# Antibody recognition of phage protein GP46

The target is phage protein GP46 from Methyloversatilis: MQPRIDPATGQYDGTRIGHLGNAVWLRIMTPLGSWWARPDVGSRLHELQRQKSLPRVASLAEQYARQALADLVSSGRAQSVAATATLNAGRLDLNVTVIDGTGRAWSYPFTQVLH

The starting antibody Fv, numbered sequentially along each chain: VH: QVQLQQSGAELVRPGASVTLSCKASGYPFFYLDIHWVKQTPVHGLEWIGTIYPLDDYIAYNQKFKGKAILTAGKSSSTAYMELRSLTSEDSAVYYCTGRKYYLDYWGQGTLVTVSA VL: DVVMTQTPLSLPVSLGDQASISCRSSQSLLNLDGINLLHWYLQKPGQSPNLLIYKASDRASGVPDRFSGSGSGTDFTLKISRVEAEDLGVYFCSQSFNIPFTFGGGTKLEIK

The predicted pose of the binder on its target:
């Protein structure tokens, strides 16, 4: 029930997770500047691949994720966005939390963002 | 510089529909969050809804859901708002705005007059 | 819906006076990142609204520094340190925290 074409299901907040999820995924997974028609869309996360051993790599990943998602807040589609990164056994995982325009929270995990 | 050019004034009969347009220039259209706002002396400024072409995102003020239908032509850099089943309460100035980051830019407005 | 209440409704001033406009919201507009999603607009006679202040206190491009915004949460203030003739019009506050976005009823700044 991610499509907005069926508003009668009573999943307006839940159904919108698919729409915001796609927006989050696009911004996180697209390397910033790599999409010539859309150079402002994307994240700098790919820059961290050569820097995986840095002590501050998790905080940089969080910063780059928040930067990539900032337009969701400025456009009013989200009240806030947050990103937490954890380093587990040499893998960097990212969790994005979005508070949508109705105040409902959604969580979007990204495993092995840097490998 | 973002610029929004709206379609001209409309004089329409009750029960008809009208489509207003908002053409963007000076910035890539699909990066603009396009909002529509109604202004009347009685109710002031009322947010109708938004369309964000990049993500195909649409949200409506519940008050206007079913009254207003938002669409966009990405190749023409134009946003559209259809107002259905017009009544005298739909007489207003209608603005489109384009938002880039927190900065928004307003079209000149389109006067819609619903008269028998 | 978030109700936005502006006071005063009309504010007559002499040129050079300080002007102060209040906006109160029915719920907090401060998000979890510490951003107040409250904005100020000026609509000059015969024109569309134009953005003056965003995020409660940040001036939009080209807005003179005699305009300042302050406040947090539910109470916000727009101040004009020295009113000029070009400042005449109707001022609106607006919130982008919750859908639907809502506007204050406006404050008309006019010369005595």

Every structure and outcome here reflects how a prediction sees the interface, and none comes from a laboratory measurement.

## The first and third loops

Trial 1 makes the swap H:Y31D and ranks worse than the starting design. (H: and L: mark the antibody's heavy and light chains, and unprefixed residues are the target's.) An aromatic ring in CDR-H1 gives way to a small acid. Neither design settles into a dependable position on the target, so no particular contact can be blamed.

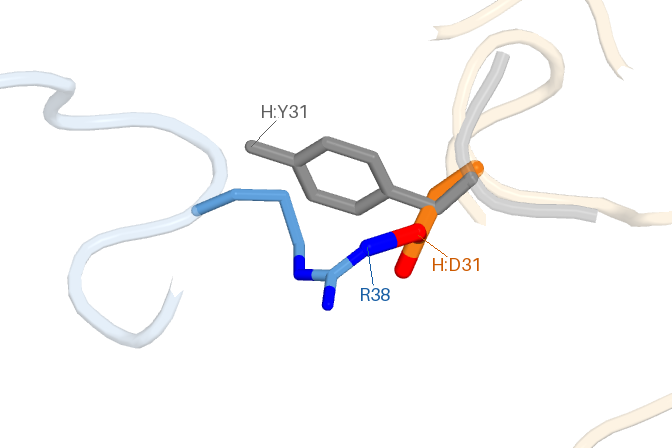
H:Y31D near target Arg38, with the old binder laid onto the new pose; in close-ups the old side chain is gray, the new one orange and the target's residues blue. Here and below, any dashes link polar atoms that lie close in one sampled model; the text goes by what most predictions agree on, which may be fewer bonds.

Trial 2, L:F97L, also ranks worse. The CDR-L3 side chain stays hydrophobic but loses its flat ring. Placement on the target remains uncertain, which leaves the result without a structural explanation.

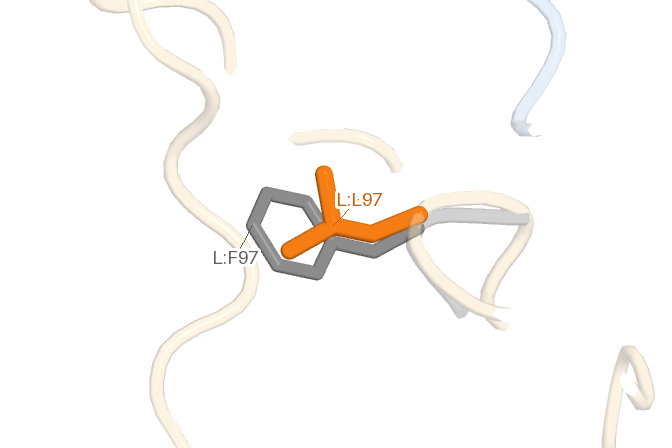
L:F97L, with the old binder laid onto the new pose and no target residue near enough to draw.

## CDR-H2 and the light-chain loops

With H:I58M/L:L32Y, trial 3 ranks worse than the start. A flexible methionine replaces a branched isoleucine in CDR-H2, and a bulky tyrosine replaces leucine in CDR-L1. There is still no trustworthy pose, and the effects of the two swaps cannot be separated.

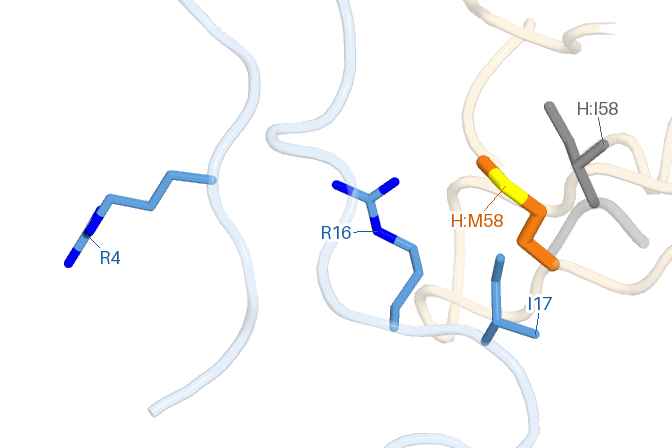
H:I58M with target Arg4, Arg16 and Ile17.

Trial 4 tries H:I58V, which ranks better and becomes the incumbent, the design that later swaps are built on and compared with. Valine keeps isoleucine's branching but is one carbon shorter. The antibody now takes up a defined position, yet H:Val58 makes no lasting contact with the target. The benefit is presumably indirect, perhaps through the way CDR-H2 sits against the rest of the antibody.

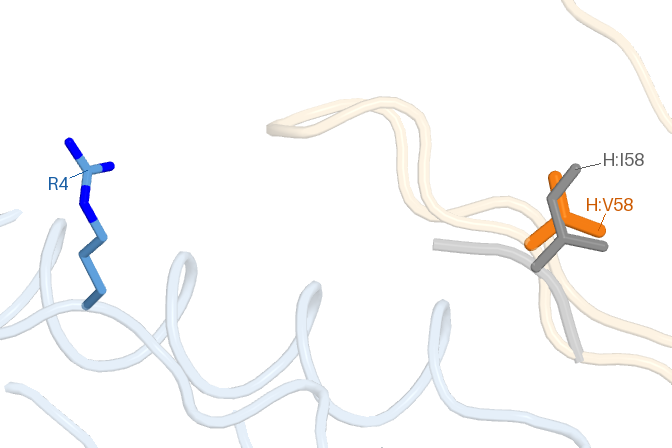
H:I58V with target Arg4.

L:F97T, in trial 5, ranks far worse. In the incumbent, L:Phe97 lies against Gln79, a strand residue of the target, and hydrogen bonds to it through its own backbone. With threonine the pose becomes unreliable. Threonine offers the same backbone groups, so the missing ring is the likelier cause, a reading consistent with leucine's earlier result.

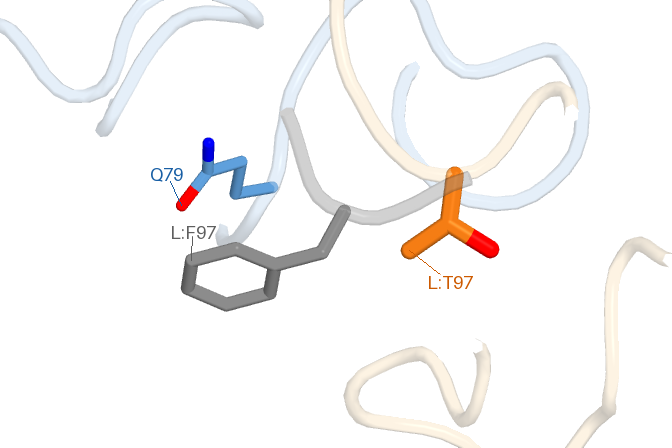
L:F97T with target Gln79.

## The heavy-chain loops and the tip of CDR-L3

Trial 6 combines H:Y52S/H:D55H/H:Y102R and ranks far worse. All three original residues engage one stretch of the target, where a helix ends and runs into a loop. H:Tyr52 hydrogen bonds to the backbone of Ser75 and rests on Arg77, H:Asp55 forms a salt bridge with Arg77, and H:Tyr102 in CDR-H3 leans on Ser74.

The variant cannot be placed with confidence. Serine lacks tyrosine's reach, histidine cannot supply a negative charge, and arginine adds positive charge to a binder facing Arg77. Any of these could contribute to the loss.

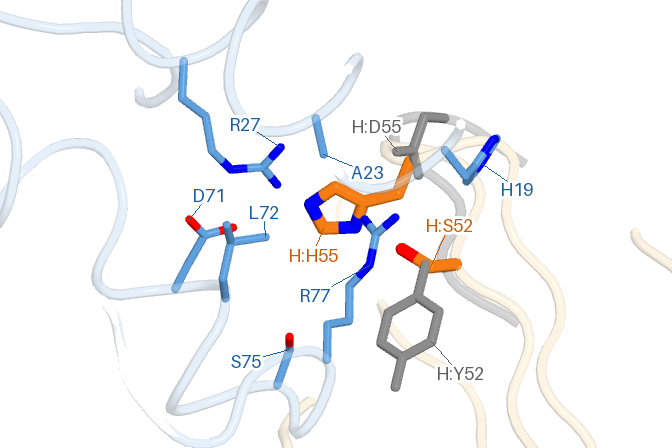
H:D55H and H:Y52S among target residues including Arg27, Ser75 and Arg77, with the variant laid onto the earlier design's pose.

In trial 7, H:K100Y/L:N98R ranks better, and both swaps are carried forward. H:Lys100 in CDR-H3 has no consistent partner, whereas the tyrosine hydrogen bonds to Asp40 and packs against that loop residue. Its neighbor H:Tyr101 also gains contact with Asp71.

In CDR-L3, L:Asn98 gives up a hydrogen bond to Gln79, and the arginine only grazes Gln79, Gly101, Thr102 and Gly103. The contacts suggest that the gain comes from the heavy chain, though neither swap is tested alone.

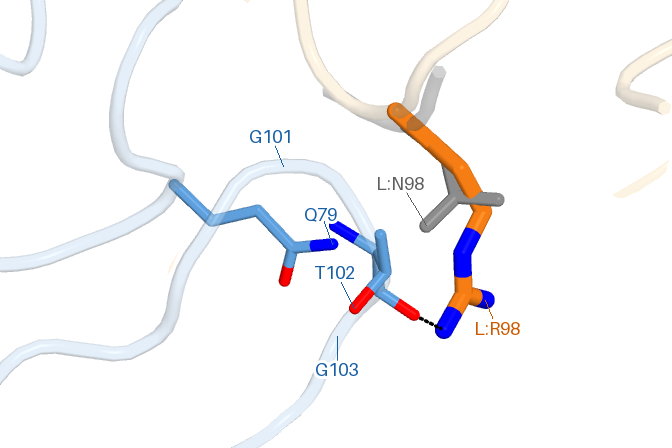
L:N98R with target Gln79, Gly101, Thr102 and Gly103.

## CDR-H1 and CDR-L1

The pair H:Y31D/H:D33T ranks far worse in trial 8, and the defined pose is lost. In the incumbent, H:Tyr31 spreads across Arg38 and Asp40, while H:Asp33 only brushes Ser75. An aspartate at H:31 might seem a natural partner for Arg38, but it removes a broad packing surface and could bring like charges together at Asp40. That fits trial 1, although the threonine may share responsibility here.

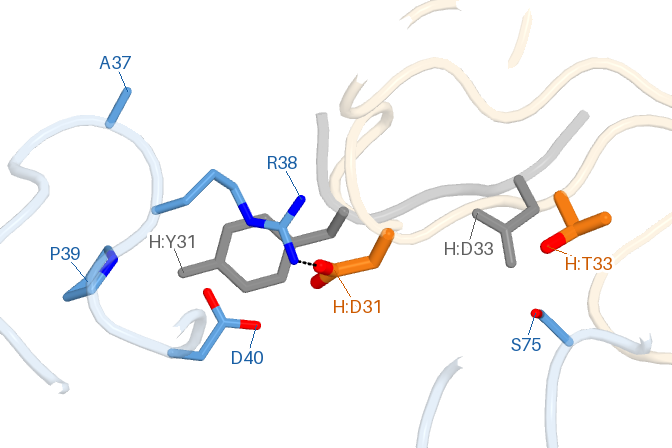
H:Y31D and H:D33T with target Ala37, Arg38, Pro39, Asp40 and Ser75.

Trial 9 changes a single CDR-L1 residue, L:L32E, and ranks far worse. The leucine hydrogen bonds to Ser80 through its own backbone and packs against Ser80 and Ile99, both in target strands. With glutamate, no convincing pose remains. A charged group is costly to pull out of water and set against isoleucine, so this spot probably favors a nonpolar side chain.

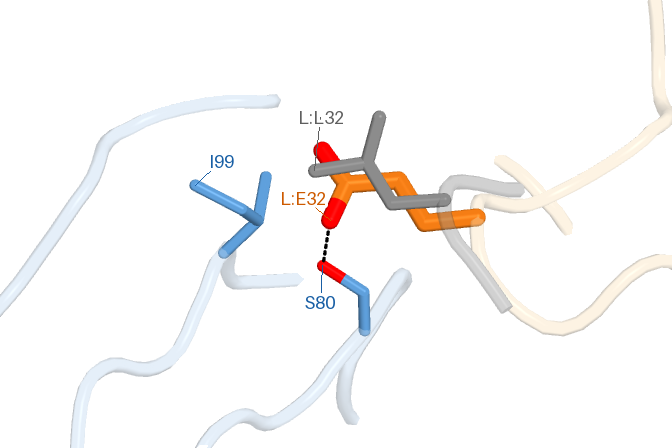
L:L32E with target Ser80 and Ile99.

Far worse is also the ranking for trial 10, H:Y31P/L:N31Q/L:R98H. The swaps remove H:Tyr31 from Arg38 and Asp40, lengthen L:Asn31, which packs on Gln79 and hydrogen bonds to its backbone, and replace the lightly engaged L:Arg98. The variant's position is uncertain. Proline constrains a loop, and glutamine's extra carbon may push the amide out of register, but the three effects cannot be untangled.

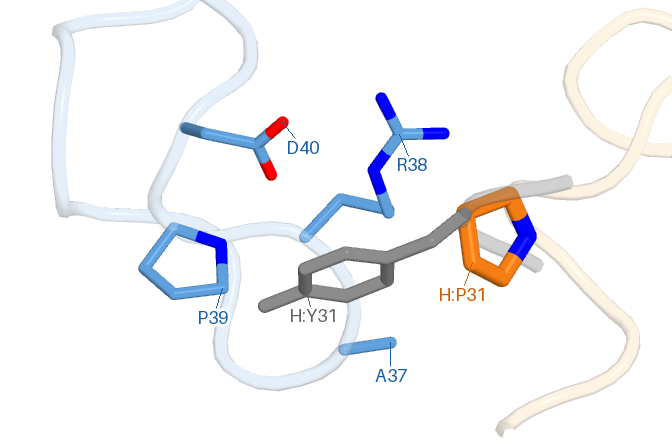
H:Y31P with target Ala37, Arg38, Pro39 and Asp40.

## The light-chain loops and CDR-H3

Trial 11, L:D33N, ranks far worse. L:Asp33 in CDR-L1 only skims Ser80 and Val81, and asparagine is nearly the same shape without the charge. Even so, the antibody loses its defined placement. Such faint contacts do not account for so large a drop.

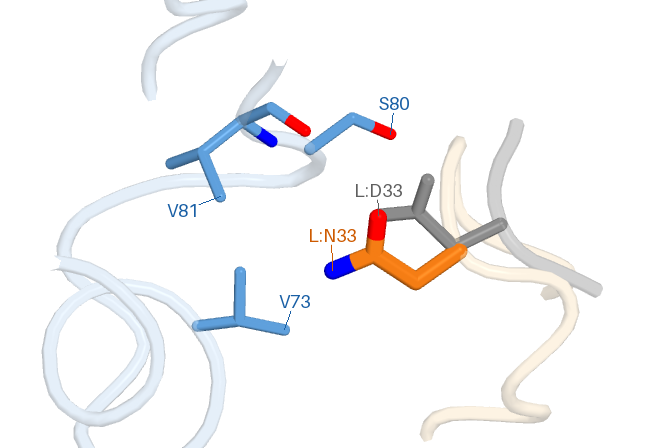
L:D33N with target Val73, Ser80 and Val81, the variant laid onto the earlier design's pose.

L:L37M/L:R98T ranks worse in trial 12. At L:37 in CDR-L1, packing moves from Val73 with leucine to Ser74 with methionine. L:Thr98 makes hydrogen bonds that the arginine lacks, to Gln79 and the backbone of Gly101, and H:Asp55 gains a salt bridge with Arg27.

Elsewhere, H:Tyr52 loses its bond to the Ser75 backbone, L:Asn31 loses its bond to the Gln79 backbone, and H:Tyr100 stops packing on Asp40. The antibody appears to shift as a whole, so that attractive new contacts come at the expense of established ones.

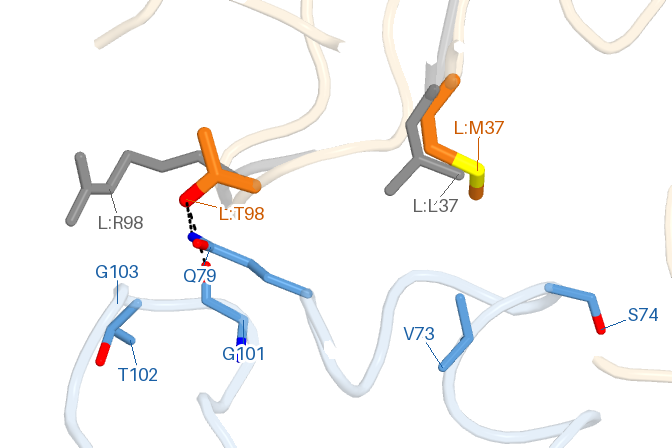
L:R98T and L:L37M with target Val73, Ser74, Gln79, Gly101, Thr102 and Gly103.

Trial 13 brings together H:Y101K/L:D33N/L:F97Y and ranks better, so all three enter the incumbent. L:Asn33 packs against Ser80 and Val81 and hydrogen bonds to the Val81 backbone. An amide, unlike a charged aspartate, can donate a hydrogen bond as well as accept one, which suits an exposed strand. L:Tyr97 keeps a ring against Gln79, and its hydrogen bond to that residue now comes from the side chain instead of the backbone.

The heavy chain gives up some contact. H:Tyr101 had rested on Asp71 and Ser74, but the lysine merely grazes Ser74, and H:Tyr100 no longer packs on Asp40. Since L:D33N alone ranks far worse in trial 11, its effect evidently depends on one or both companions. The credit belongs to the combination.

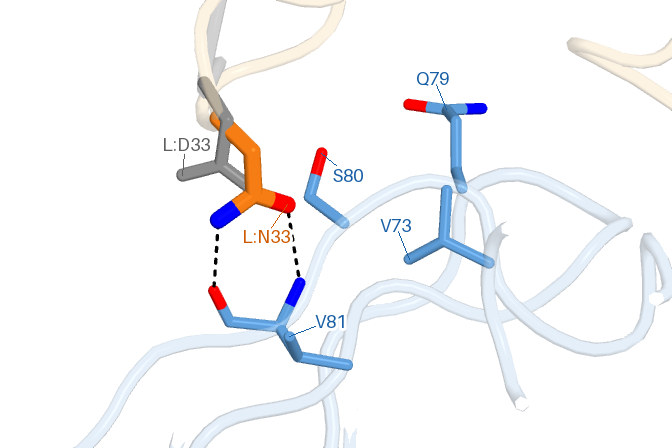
L:D33N with target Val73, Gln79, Ser80 and Val81.

H:Y100R leaves the ranking about the same in trial 14, and the incumbent stays. The tyrosine's hydrogen bond to Asp40 becomes a salt bridge from arginine. Both side chains are long enough to reach the acid and donate to it, and the added charge brings no evident advantage, perhaps because water competes well for charged groups.

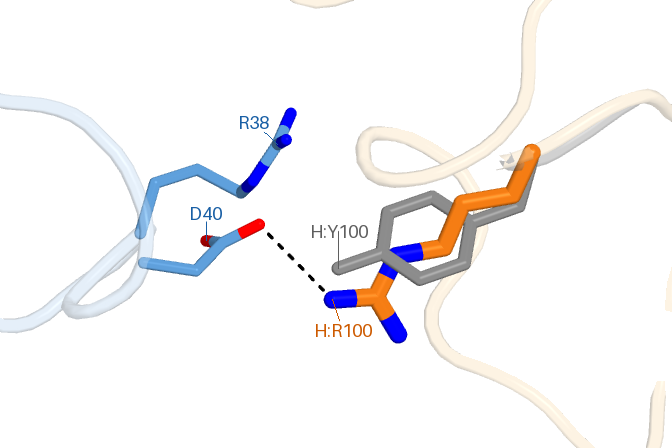
H:Y100R with target Arg38 and Asp40.

Trial 15, L:R98S, likewise ranks about level and is not kept. L:Arg98 by now packs on Thr102, while serine makes only glancing contact with Gln79 and Gly101. Removing so much side chain at so little cost suggests that L:98 carries little of the interface in this design.

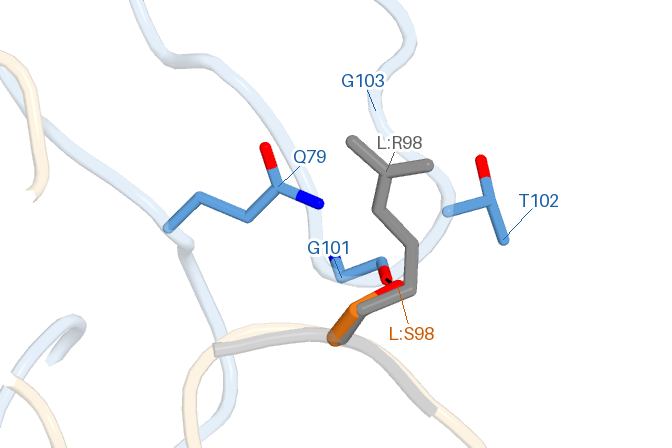
L:R98S with target Gln79, Gly101, Thr102 and Gly103.

## CDR-H2 and the neighboring heavy-chain loops

In trial 16, H:P53L ranks better and is adopted. Neither proline nor leucine at this CDR-H2 position holds a contact with the target. The change shows up next door, where H:Leu54 gains packing against the helix residue Leu26 and the loop residue Val41. Replacing proline may free the backbone enough to seat its neighbor in this hydrophobic patch.

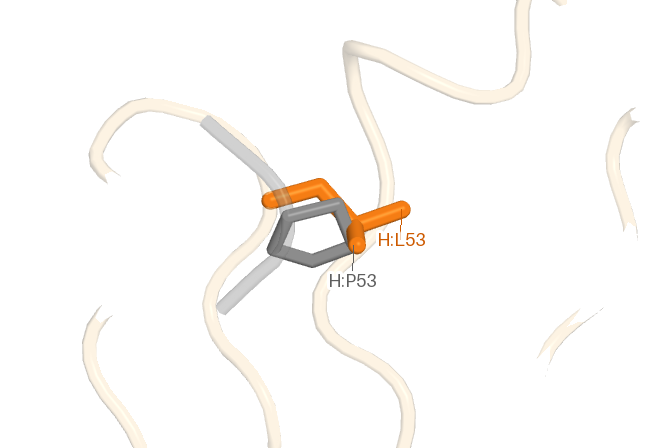
H:P53L, with no target residue close enough to be drawn.

Trial 17 applies H:Y31F/H:L54R/H:Y100N, ranks far worse and yields no dependable pose. In the incumbent, H:Leu54 nestles among Leu26, Trp35, Arg38 and Val41, H:Tyr31 covers Arg38 and Asp40, and H:Tyr100 again both packs on Asp40 and hydrogen bonds to it.

Arginine at H:54 looks the poorest match, since it would put a positive charge in a largely nonpolar patch beside Arg38. However, asparagine may be too short to reach Asp40 and phenylalanine lacks the hydroxyl, so no single cause is established.

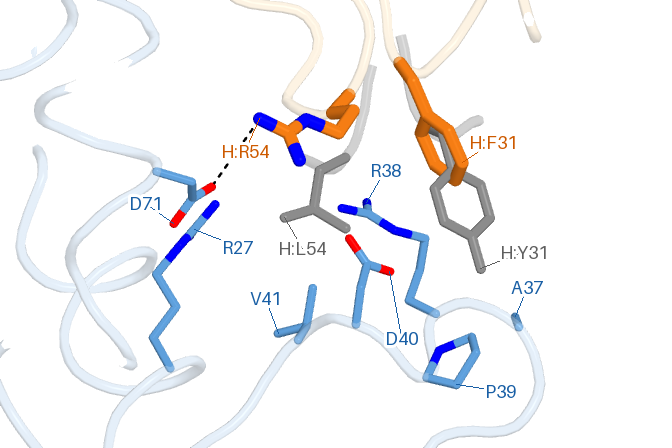
H:L54R and H:Y31F among target residues including Arg27, Arg38, Asp40 and Val41.

## The whole interface

The best design overall comes from trial 16. It carries H:I58V/H:P53L/H:K100Y/H:Y101K/L:D33N/L:F97Y/L:N98R, ranks far better than the start and has a confidently predicted interface.

Its sequence is: VH: QVQLQQSGAELVRPGASVTLSCKASGYPFFYLDIHWVKQTPVHGLEWIGTIYLLDDYVAYNQKFKGKAILTAGKSSSTAYMELRSLTSEDSAVYYCTGRYKYLDYWGQGTLVTVSA VL: DVVMTQTPLSLPVSLGDQASISCRSSQSLLNLNGINLLHWYLQKPGQSPNLLIYKASDRASGVPDRFSGSGSGTDFTLKISRVEAEDLGVYFCSQSYRIPFTFGGGTKLEIK

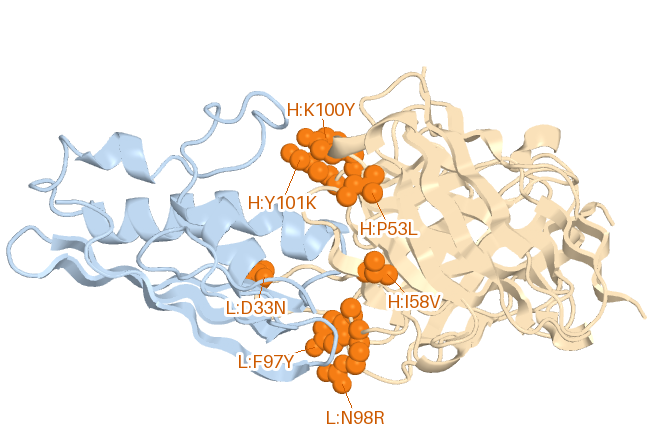
The whole final complex, with the target pale blue, the binder pale orange and the side chains that differ from the start as orange spheres.

On the target's loop from Trp35 to Val41, the predictions favor broad packing surfaces. H:Phe30 lies on Trp35, Ala37 and Arg38, H:Tyr31 covers Arg38 and Asp40, and H:Leu54 fills the patch that includes Leu26 and Val41. Asp40 takes a long hydrogen bond donor at H:100, with tyrosine and arginine ranking alike. Around Ser74, Ser75 and Arg77, the favored design keeps tyrosines at H:52, H:57 and H:102 and an acid at H:55.

Along the strand from Gln79 to Val81, the predictions favor an aromatic ring at L:97 and a nonpolar residue at L:32, flanked by asparagines that bond to the target's backbone. The asparagine at L:33 is favored only in company with H:Lys101 and L:Tyr97. L:Leu37 on Val73, L:Phe101 on Gly76 and L:Ile99 on Gly101 and Thr102 complete the light chain's footprint. L:98 tolerates serine, while H:Val58 and H:Leu53 seem to help without steadily touching the target.

The predictions argue against a negative charge at L:32 or H:31 and against losing the ring at L:97. Less firmly, because those swaps come in groups, they discourage a positive charge at H:54 and stripping the tyrosines and acid from the Ser74 to Arg77 contact. They favor preserving the established contacts of both chains over adding a hydrogen bond or salt bridge that displaces them.